# Editing a minibinder against a DUF2019 domain-containing protein

A binder at this site must cover aromatic and aliphatic side chains while accommodating the lysines, glutamates and other polar groups among them. The surface, mostly helical, belongs to a DUF2019 domain-containing protein from Pseudobutyrivibrio. All structures and binding effects described here are computed, and none is measured.

Target sequence: MTKIKSIEEIISIFSDFAEIKRDVFEGGDYKKLNRYEKKLVKIFKSFEENEEYGYYCIDELLNSHDIVILNKVATYCLALNYRVDDAENILRNIRDSKECGMSSLEAKWSLESWKKNGKFVIYRI

Starting binder sequence: DEEERYEQFYRYLNRLIQQGKEDGDYTALLQPLSFFSREEARKFLEEHDVDEEDIRKILERIQ

Folding the sequences together gives this model.
Amino acid sequence: MTKIKSIEEIISIFSDFAEIKRDVFEGGDYKKLNRYEKKLVKIFKSFEENEEYGYYCIDELLNSHDIVILNKVATYCLALNYRVDDAENILRNIRDSKECGMSSLEAKWSLESWKKNGKFVIYRI
Amino acid sequence: DEEERYEQFYRYLNRLIQQGKEDGDYTALLQPLSFFSREEARKFLEEHDVDEEDIRKILERIQ
């Protein structure tokens, strides 16, 4: 199930994901979060299978000002070895930001895993 | 402040586990668990009474 989605649909899915994830801290809908994480797994696989498409989508998503989107897309960058320096900078900024809450811990641990292993494995199947 | 973030994160993990038990779907838990070693992730899931079959399925998807 790795059919290509339009960039508009990709942006919409990531935007909805970010809203859902922020809401779960306040007792939000964890069932909906699971559903959207499954959508993100399929999107990541489509990026692995279609490299130029994946890079294009990542470039567009990295223009976002939403730290939840940036946090997730930076991990895609690490996993694909694409724009690694930019991804590391994004994750460091999120790690060090008081305003990022729980996202800062996720960024911290993503960087630690990346530095420790010299690679980043996400969504192994 | 830092301890508060850790406590919030572990409450978040606990809620993800409870939702996974209800739905039979642990997909949102996969990335946060990947931050830990396989043994640490297994121990955490065991401490929260996740079935051994589900633990195996979860760990296969992050390792």
């Amino acid at each position: 199930m790795t059919k290509i989605k339009s960039i508009e649909e990709i942006i919409s899915i990531f935007s909805d994901f970010a809203e859902i994830k922020r809401d779960v801290f306040e007792g939000g809908d964890y069932k909906k979060l699971n559903r959207y994480e499954k959508k993100l797994v399929k999107i990541f696989k489509s990026f692995e299978e279609n490299e130029e498409y994946g890079y294009y989508c990542i470039d567009e998503l990295l223009n976002s000002h939403d730290i939840v989107i940036l946090n997730k897309v930076a991990t895609y960058c690490l996993a694909l070895n694409y724009r690694v320096d930019d991804a590391e900078n994004i994750l460091r900024n999120i790690r060090d930001s008081k305003e990022c809450g729980m996202s800062s811990l996720e960024a911290k641990w993503s960087l630690e895993s990346w530095k420790k292993n010299g690679k980043f494995v996400i969504y192994r199947i | 402040d830092e301890e508060e973030r850790y406590e919030q994160f572990y409450r978040y993990l606990n809620r993800l586990i409870q939702q996974g038990k209800e739905d039979g779907d642990y997909t949102a838990l996969l990335q946060p668990l990947s931050f830990f070693s396989r043994e640490e992730a297994r121990k955490f899931l065991e401490e929260h009474d996740v079935d051994e079959e589900d633990i195996r399925k979860i760990l296969e998807r992050i390792q």

The 63-residue minibinder engages the target mainly through helices 1 and 2, with further contacts from loops and its C-terminal end.

## E60D

Binder Glu60, in helix 4, only grazes target Arg124. The prediction for E60D is a probable wash, and the edit is not kept. Asp60 is just as peripheral, which may explain why shortening the acid matters little.

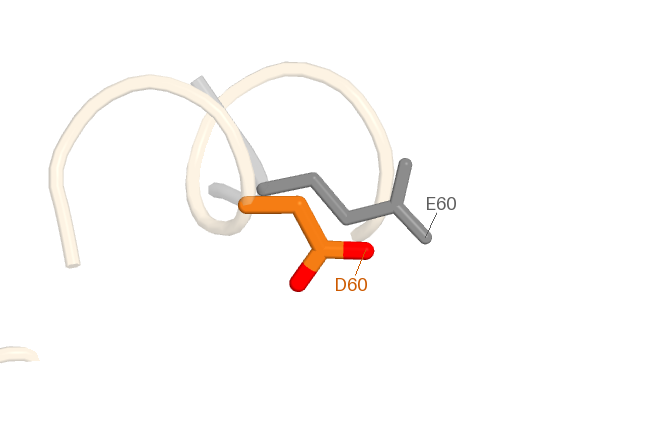
Close-up of E60D, with the old side chain gray and the new one orange; target residues, blue in close-ups, are too distant to appear here. In every panel, a dashed line is a polar contact in that particular model; the description keeps to bonds found in a majority of the models.

## D23Y

Binder Asp23, in helix 1, lightly touches target Lys31 and Asn34. D23Y is predicted to destabilize the complex and is dropped. The variant cannot be placed reliably on the target, so contacts offer no explanation, though trading a small acid for a bulky ring near a lysine may be unfavorable.

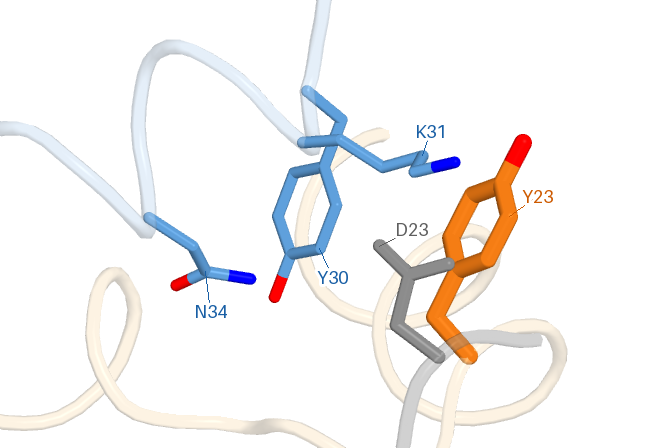
D23Y beside target Tyr30, Lys31 and Asn34.

## L16R

Binder Leu16, in helix 1, rests against target Tyr30. What L16R produces is much weaker predicted binding, so leucine stays. No dependable bound arrangement emerges; a long, charged side chain plausibly fits poorly where a compact hydrophobic one sat.

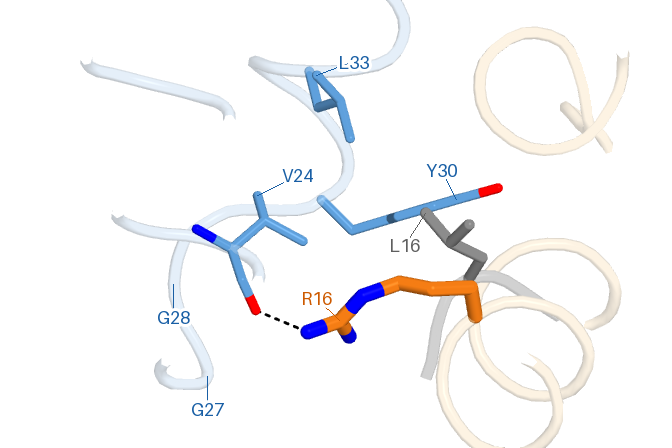
L16R with target Val24, Tyr30 and Leu33.

## F9L

Binder Phe9, in helix 1, lies against target Met102, Leu105 and Trp109. After F9L, the binder is expected to lose affinity relative to the best design so far, and the edit is dropped. Leu9 reaches only Trp109, and binder Arg5 and Tyr6 lose hydrogen bonds to target Ser104 and Lys108. Leucine seems too small to span this patch.

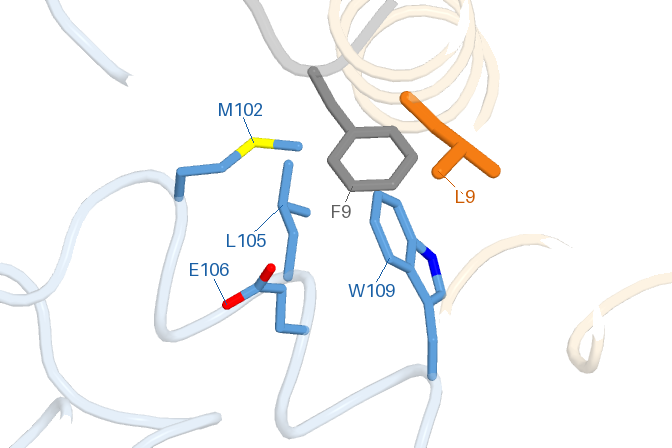
F9L with target Met102, Leu105, Glu106 and Trp109.

## F9Y

F9Y adds a hydroxyl to the same binder ring, which contacts target Met102, Leu105 and Trp109. This variant is predicted to associate with the target more readily than the start and becomes the best design so far. Tyr9 keeps all three contacts and adds packing and a hydrogen bond with target Glu106. Elsewhere, binder Leu30 gains target Tyr123, while binder Tyr12 loses Met102. The likely advantage is a ring that still covers the hydrophobic patch while offering a donor to the neighboring carboxylate.

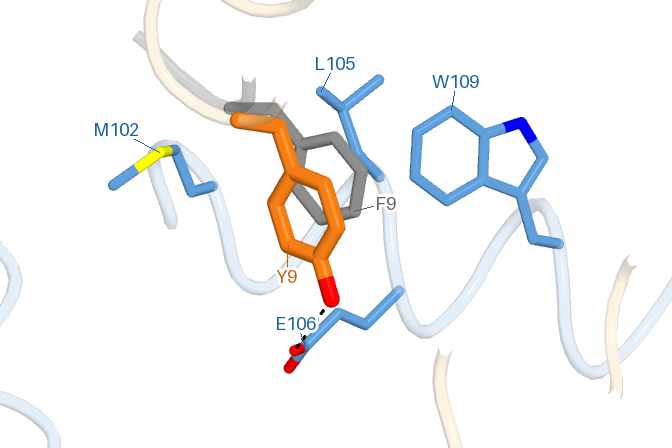
F9Y with target Met102, Leu105, Glu106 and Trp109.

## Q19H

Binder Gln19, in helix 1, contacts target Tyr30 and Lys31. Q19H is computed to be a probable wash and is not adopted. His19 retains only Tyr30, while binder Asp23 picks up Lys31 and binder Tyr12 and Ala28 lose some packing. Either polar side chain appears adequate beside the target ring.

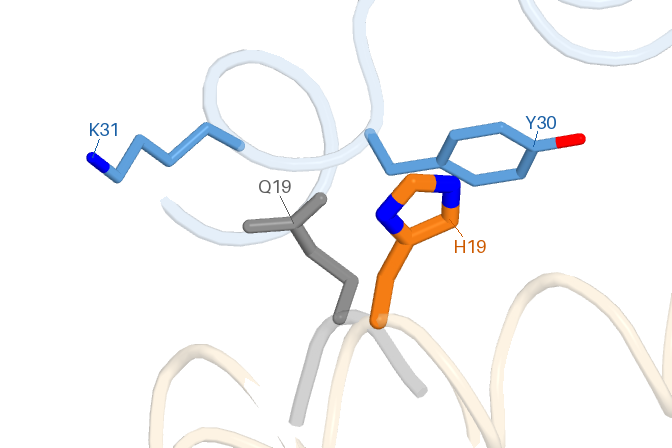
Q19H with target Tyr30 and Lys31.

## Q31V

Binder Gln31, in helix 2, hydrogen-bonds to target Lys72 and Thr75 and touches Ile122. Q31V leaves the modelled stability of the complex about unchanged and is not kept. Val31 meets target Tyr123 instead, so new nonpolar contact may offset the lost hydrogen bonds.

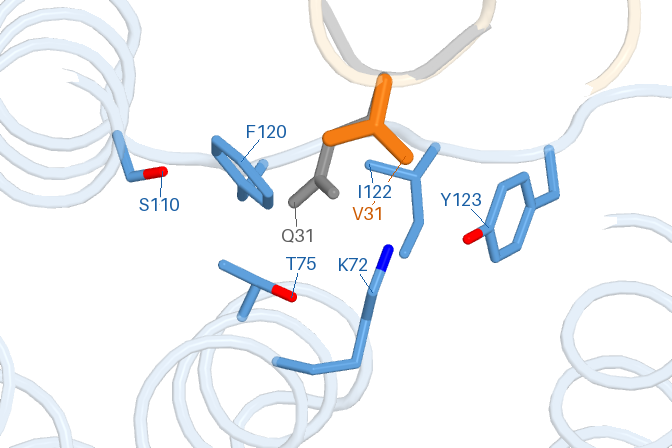
Q31V with target Lys72, Thr75, Ile122 and Tyr123.

## Q19H, Q31S and F35Y

This design changes binder Gln19, beside target Tyr30 and Lys31; binder Gln31, bonded to target Lys72 and Thr75; and binder Phe35, in helix 2 against target Trp109 and Ser110. Together, Q19H, Q31S and F35Y produce much tighter predicted binding, and all three join F9Y in the best design so far.

His19 packs against target Tyr30 and forms a backbone hydrogen bond with it. Ser31 meets target Tyr123, and Tyr35 adds target Glu106 and Phe120 to the old ring's contacts. Elsewhere, binder Arg15 bonds to the backbone of target Val24 and Phe25, and binder Tyr9 reaches Phe25, although binder Tyr12 and Thr27 lose some packing. The two helices may seat better overall, but no single edit can take the credit.

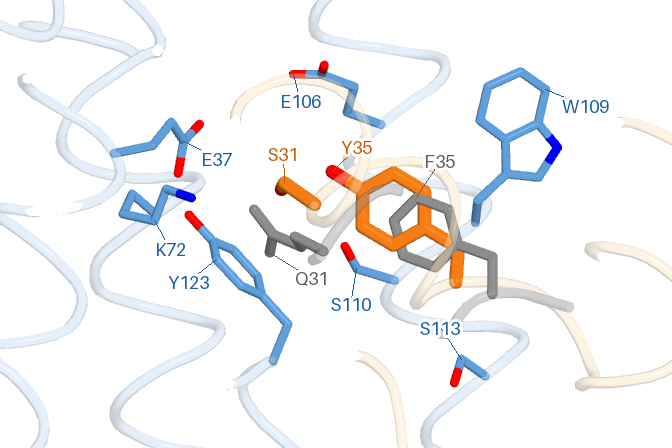
F35Y and Q31S with target Lys72, Glu106, Trp109, Ser110 and Tyr123.

## Y12H, R15H and L16P

In binder helix 1, Tyr12 covers target Val24 and Phe25, Arg15 bonds to their backbone, and Leu16 skims target Val24 and Leu33. After Y12H, R15H and L16P, the binder shows a large predicted loss in affinity, and the edits are discarded. Its placement on the target is uncertain. Proline may disrupt the helix and the histidines may lack reach, but these effects cannot be separated.

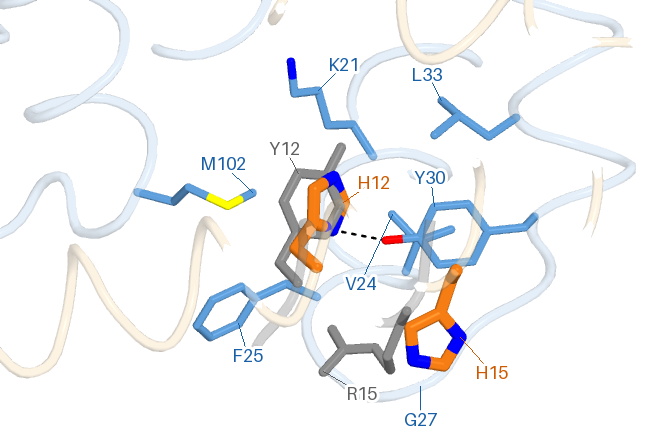
Y12H and R15H with target Val24, Phe25 and Tyr30.

## Y6N, Y12I and D23S

Binder Tyr6, in helix 1, contacts target Leu105 and Trp109 and bonds to Lys108. Binder Tyr12 covers target Val24 and Phe25, and binder Asp23 now touches target Tyr30. The variant with Y6N, Y12I and D23S is predicted to associate far less readily than the best design so far and is rejected. Asn6 and Ser23 make only glancing contacts, Ile12 meets target Phe25 and Met102, and binder Arg15 loses both bonds to the target backbone. Smaller side chains probably loosen helix 1 at several points.

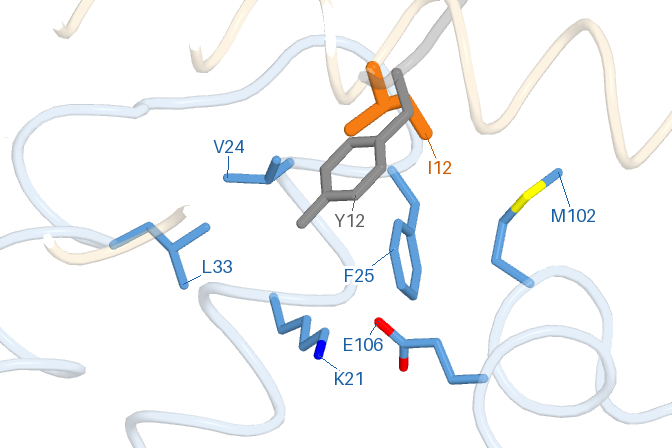
Y12I with target Val24, Phe25 and Met102.

## Y12D

Y12D alone replaces the binder ring covering target Val24 and Phe25. The prediction is a probable impairment, and a large one, so tyrosine stays. Asp12 retains only Phe25, which loses binder Tyr9 and gains binder Leu16. A short carboxylate likely covers this nonpolar patch poorly and is costly to strip of water.

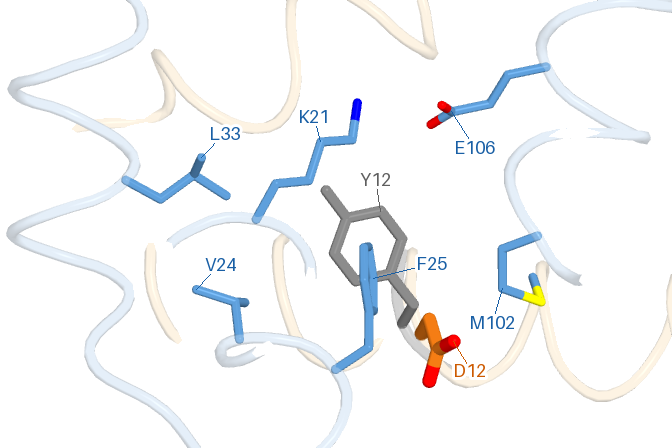
Y12D with target Lys21, Val24, Phe25 and Glu106.

## D25S, Y35V and I62V

Binder Asp25, in a loop, contacts target Asn34 and forms a salt bridge with Lys38. Binder Tyr35 lies against target Glu106, Trp109, Ser110 and Phe120, while binder Ile62, in helix 4, grazes target Tyr123. D25S, Y35V and I62V greatly destabilize the modelled complex and are dropped. Ser25 keeps a backbone hydrogen bond to Asn34 but loses the salt bridge, Val35 loses Glu106, and Val62 remains marginal. The missing charge pair and valine's poor helix propensity are possible causes, neither tested alone.

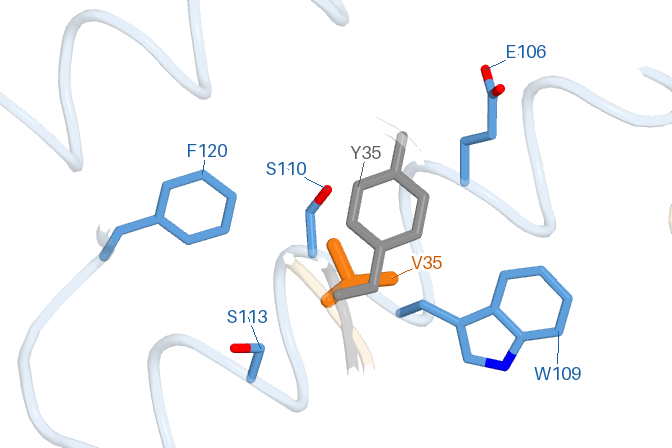
Y35V with target Glu106, Trp109, Ser110 and Phe120.

## Y12L, R15E and E22Q

Binder Tyr12 and Arg15 both engage target Val24 and Phe25, whereas binder Glu22, also in helix 1, has no lasting target contact. Y12L, R15E and E22Q produce much weaker predicted binding and are not kept. Leu12 holds only Val24, Glu15 turns to hydrogen-bond with target Tyr30, and Gln22 stays unengaged. Glutamate cannot donate to backbone carbonyls as arginine does, which may compound the loss of the ring.

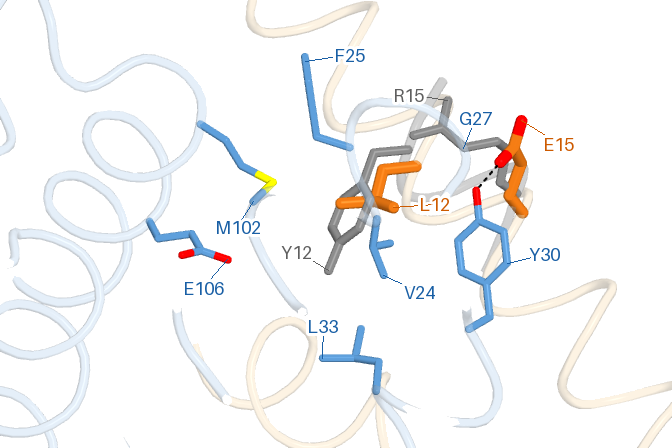
Y12L and R15E with target Val24, Phe25 and Tyr30.

## L16M

Binder Leu16 only brushes target Val24 and Leu33. After L16M, affinity is expected to fall far below that of the best design so far, and leucine is retained. Met16 lightly touches target Tyr30 and Leu33, and contacts shift along helix 2. These changes do not readily explain so large a loss; leucine's shape may help position the binder's helices.

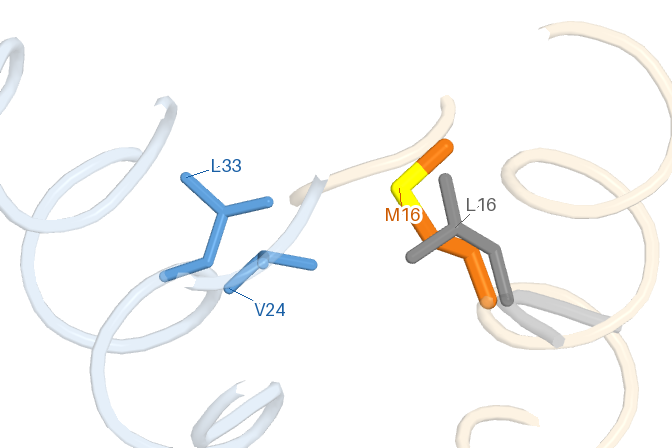
L16M with target Val24 and Leu33.

## S31A

Binder Ser31 sits against target Tyr123. The S31A variant is predicted to associate much less readily than the best design so far and is set aside. Ala31 only skims Tyr123 and nearby residues, and binder Arg61 loses packing against target Arg124. The size of the loss is unexplained. Valine also lacks a hydroxyl yet is tolerated in the earlier background, so firm contact may matter more than polarity.

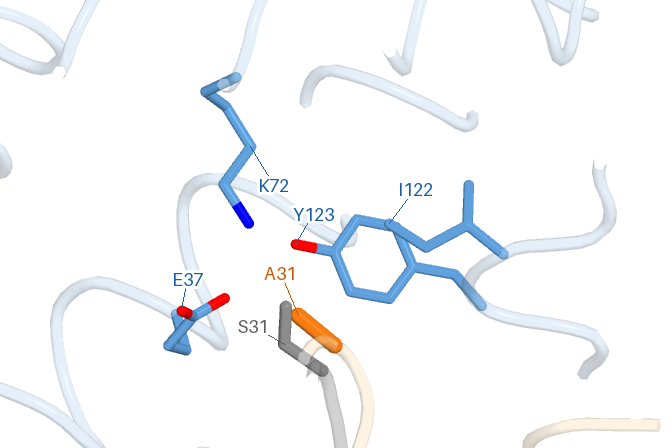
S31A with target Glu37, Lys72, Ile122 and Tyr123.

## Y35L

Binder Tyr35 contacts target Glu106, Trp109, Ser110 and Phe120. Y35L is a probable wash in predicted binding, so tyrosine remains. Leu35 keeps all but Glu106, and binder Ser31 gains a hydrogen bond to target Lys72. A sizeable hydrophobic side chain appears sufficient here, even without a ring.

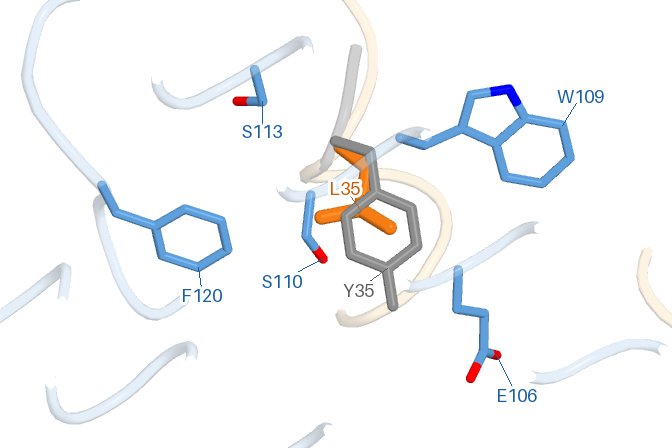
Y35L with target Glu106, Trp109, Ser110 and Phe120.

## D23G

Binder Asp23 leans on target Tyr30. D23G is predicted to destabilize the complex severely and is rejected. Gly23 makes no persistent target contact, and its flexibility may loosen helix 1. Since tyrosine also fares poorly here, aspartate's particular size or charge may matter.

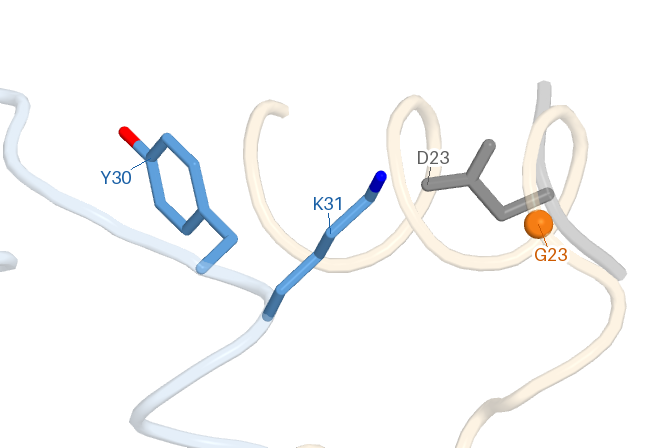
D23G with target Tyr30 and Lys31.

## The design with F9Y, Q19H, Q31S and F35Y

The best design overall carries these four edits. Its interface is modelled with confidence, and its predicted binding is far stronger than that of the start.

Final binder sequence: DEEERYEQYYRYLNRLIQHGKEDGDYTALLSPLSYFSREEARKFLEEHDVDEEDIRKILERIQ

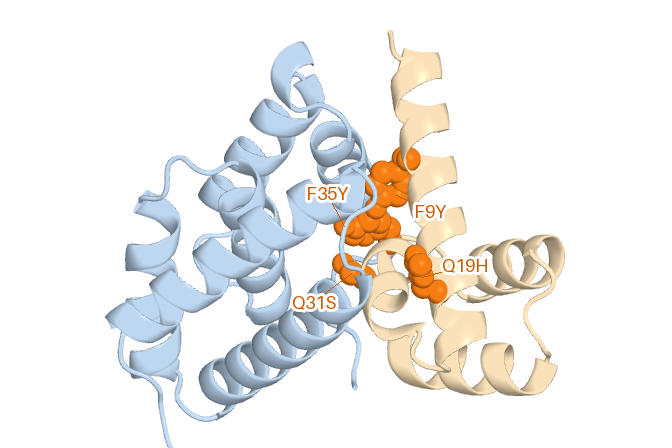
The whole final complex, with the target pale blue, the binder pale orange and side chains that differ from the start as orange spheres.

## What the target wants from a binder

The predictions favor aromatic side chains along binder helix 1. Tyr9 has the clearest support, covering target Phe25, Met102, Leu105 and Trp109 while hydrogen-bonding to Glu106. Binder Tyr12 covers target Val24 and Phe25. Binder Tyr6, the backbone-binding Arg15 and the salt-bridging Asp25 also appear worth keeping, though they are changed only in combinations.

The binder's His19, Ser31 and Tyr35 are favored as a set. Within it, position 31 prefers serine to alanine beside target Tyr123, while position 35 accepts tyrosine or leucine against target Trp109 and Phe120.

On the binder, the predictions disfavor shrinking position 9 to leucine, placing an acid at position 12, and every tested replacement of Leu16 or Asp23. Those last two residues make little contact with the target, so sparse contact alone does not mark a position as free to change.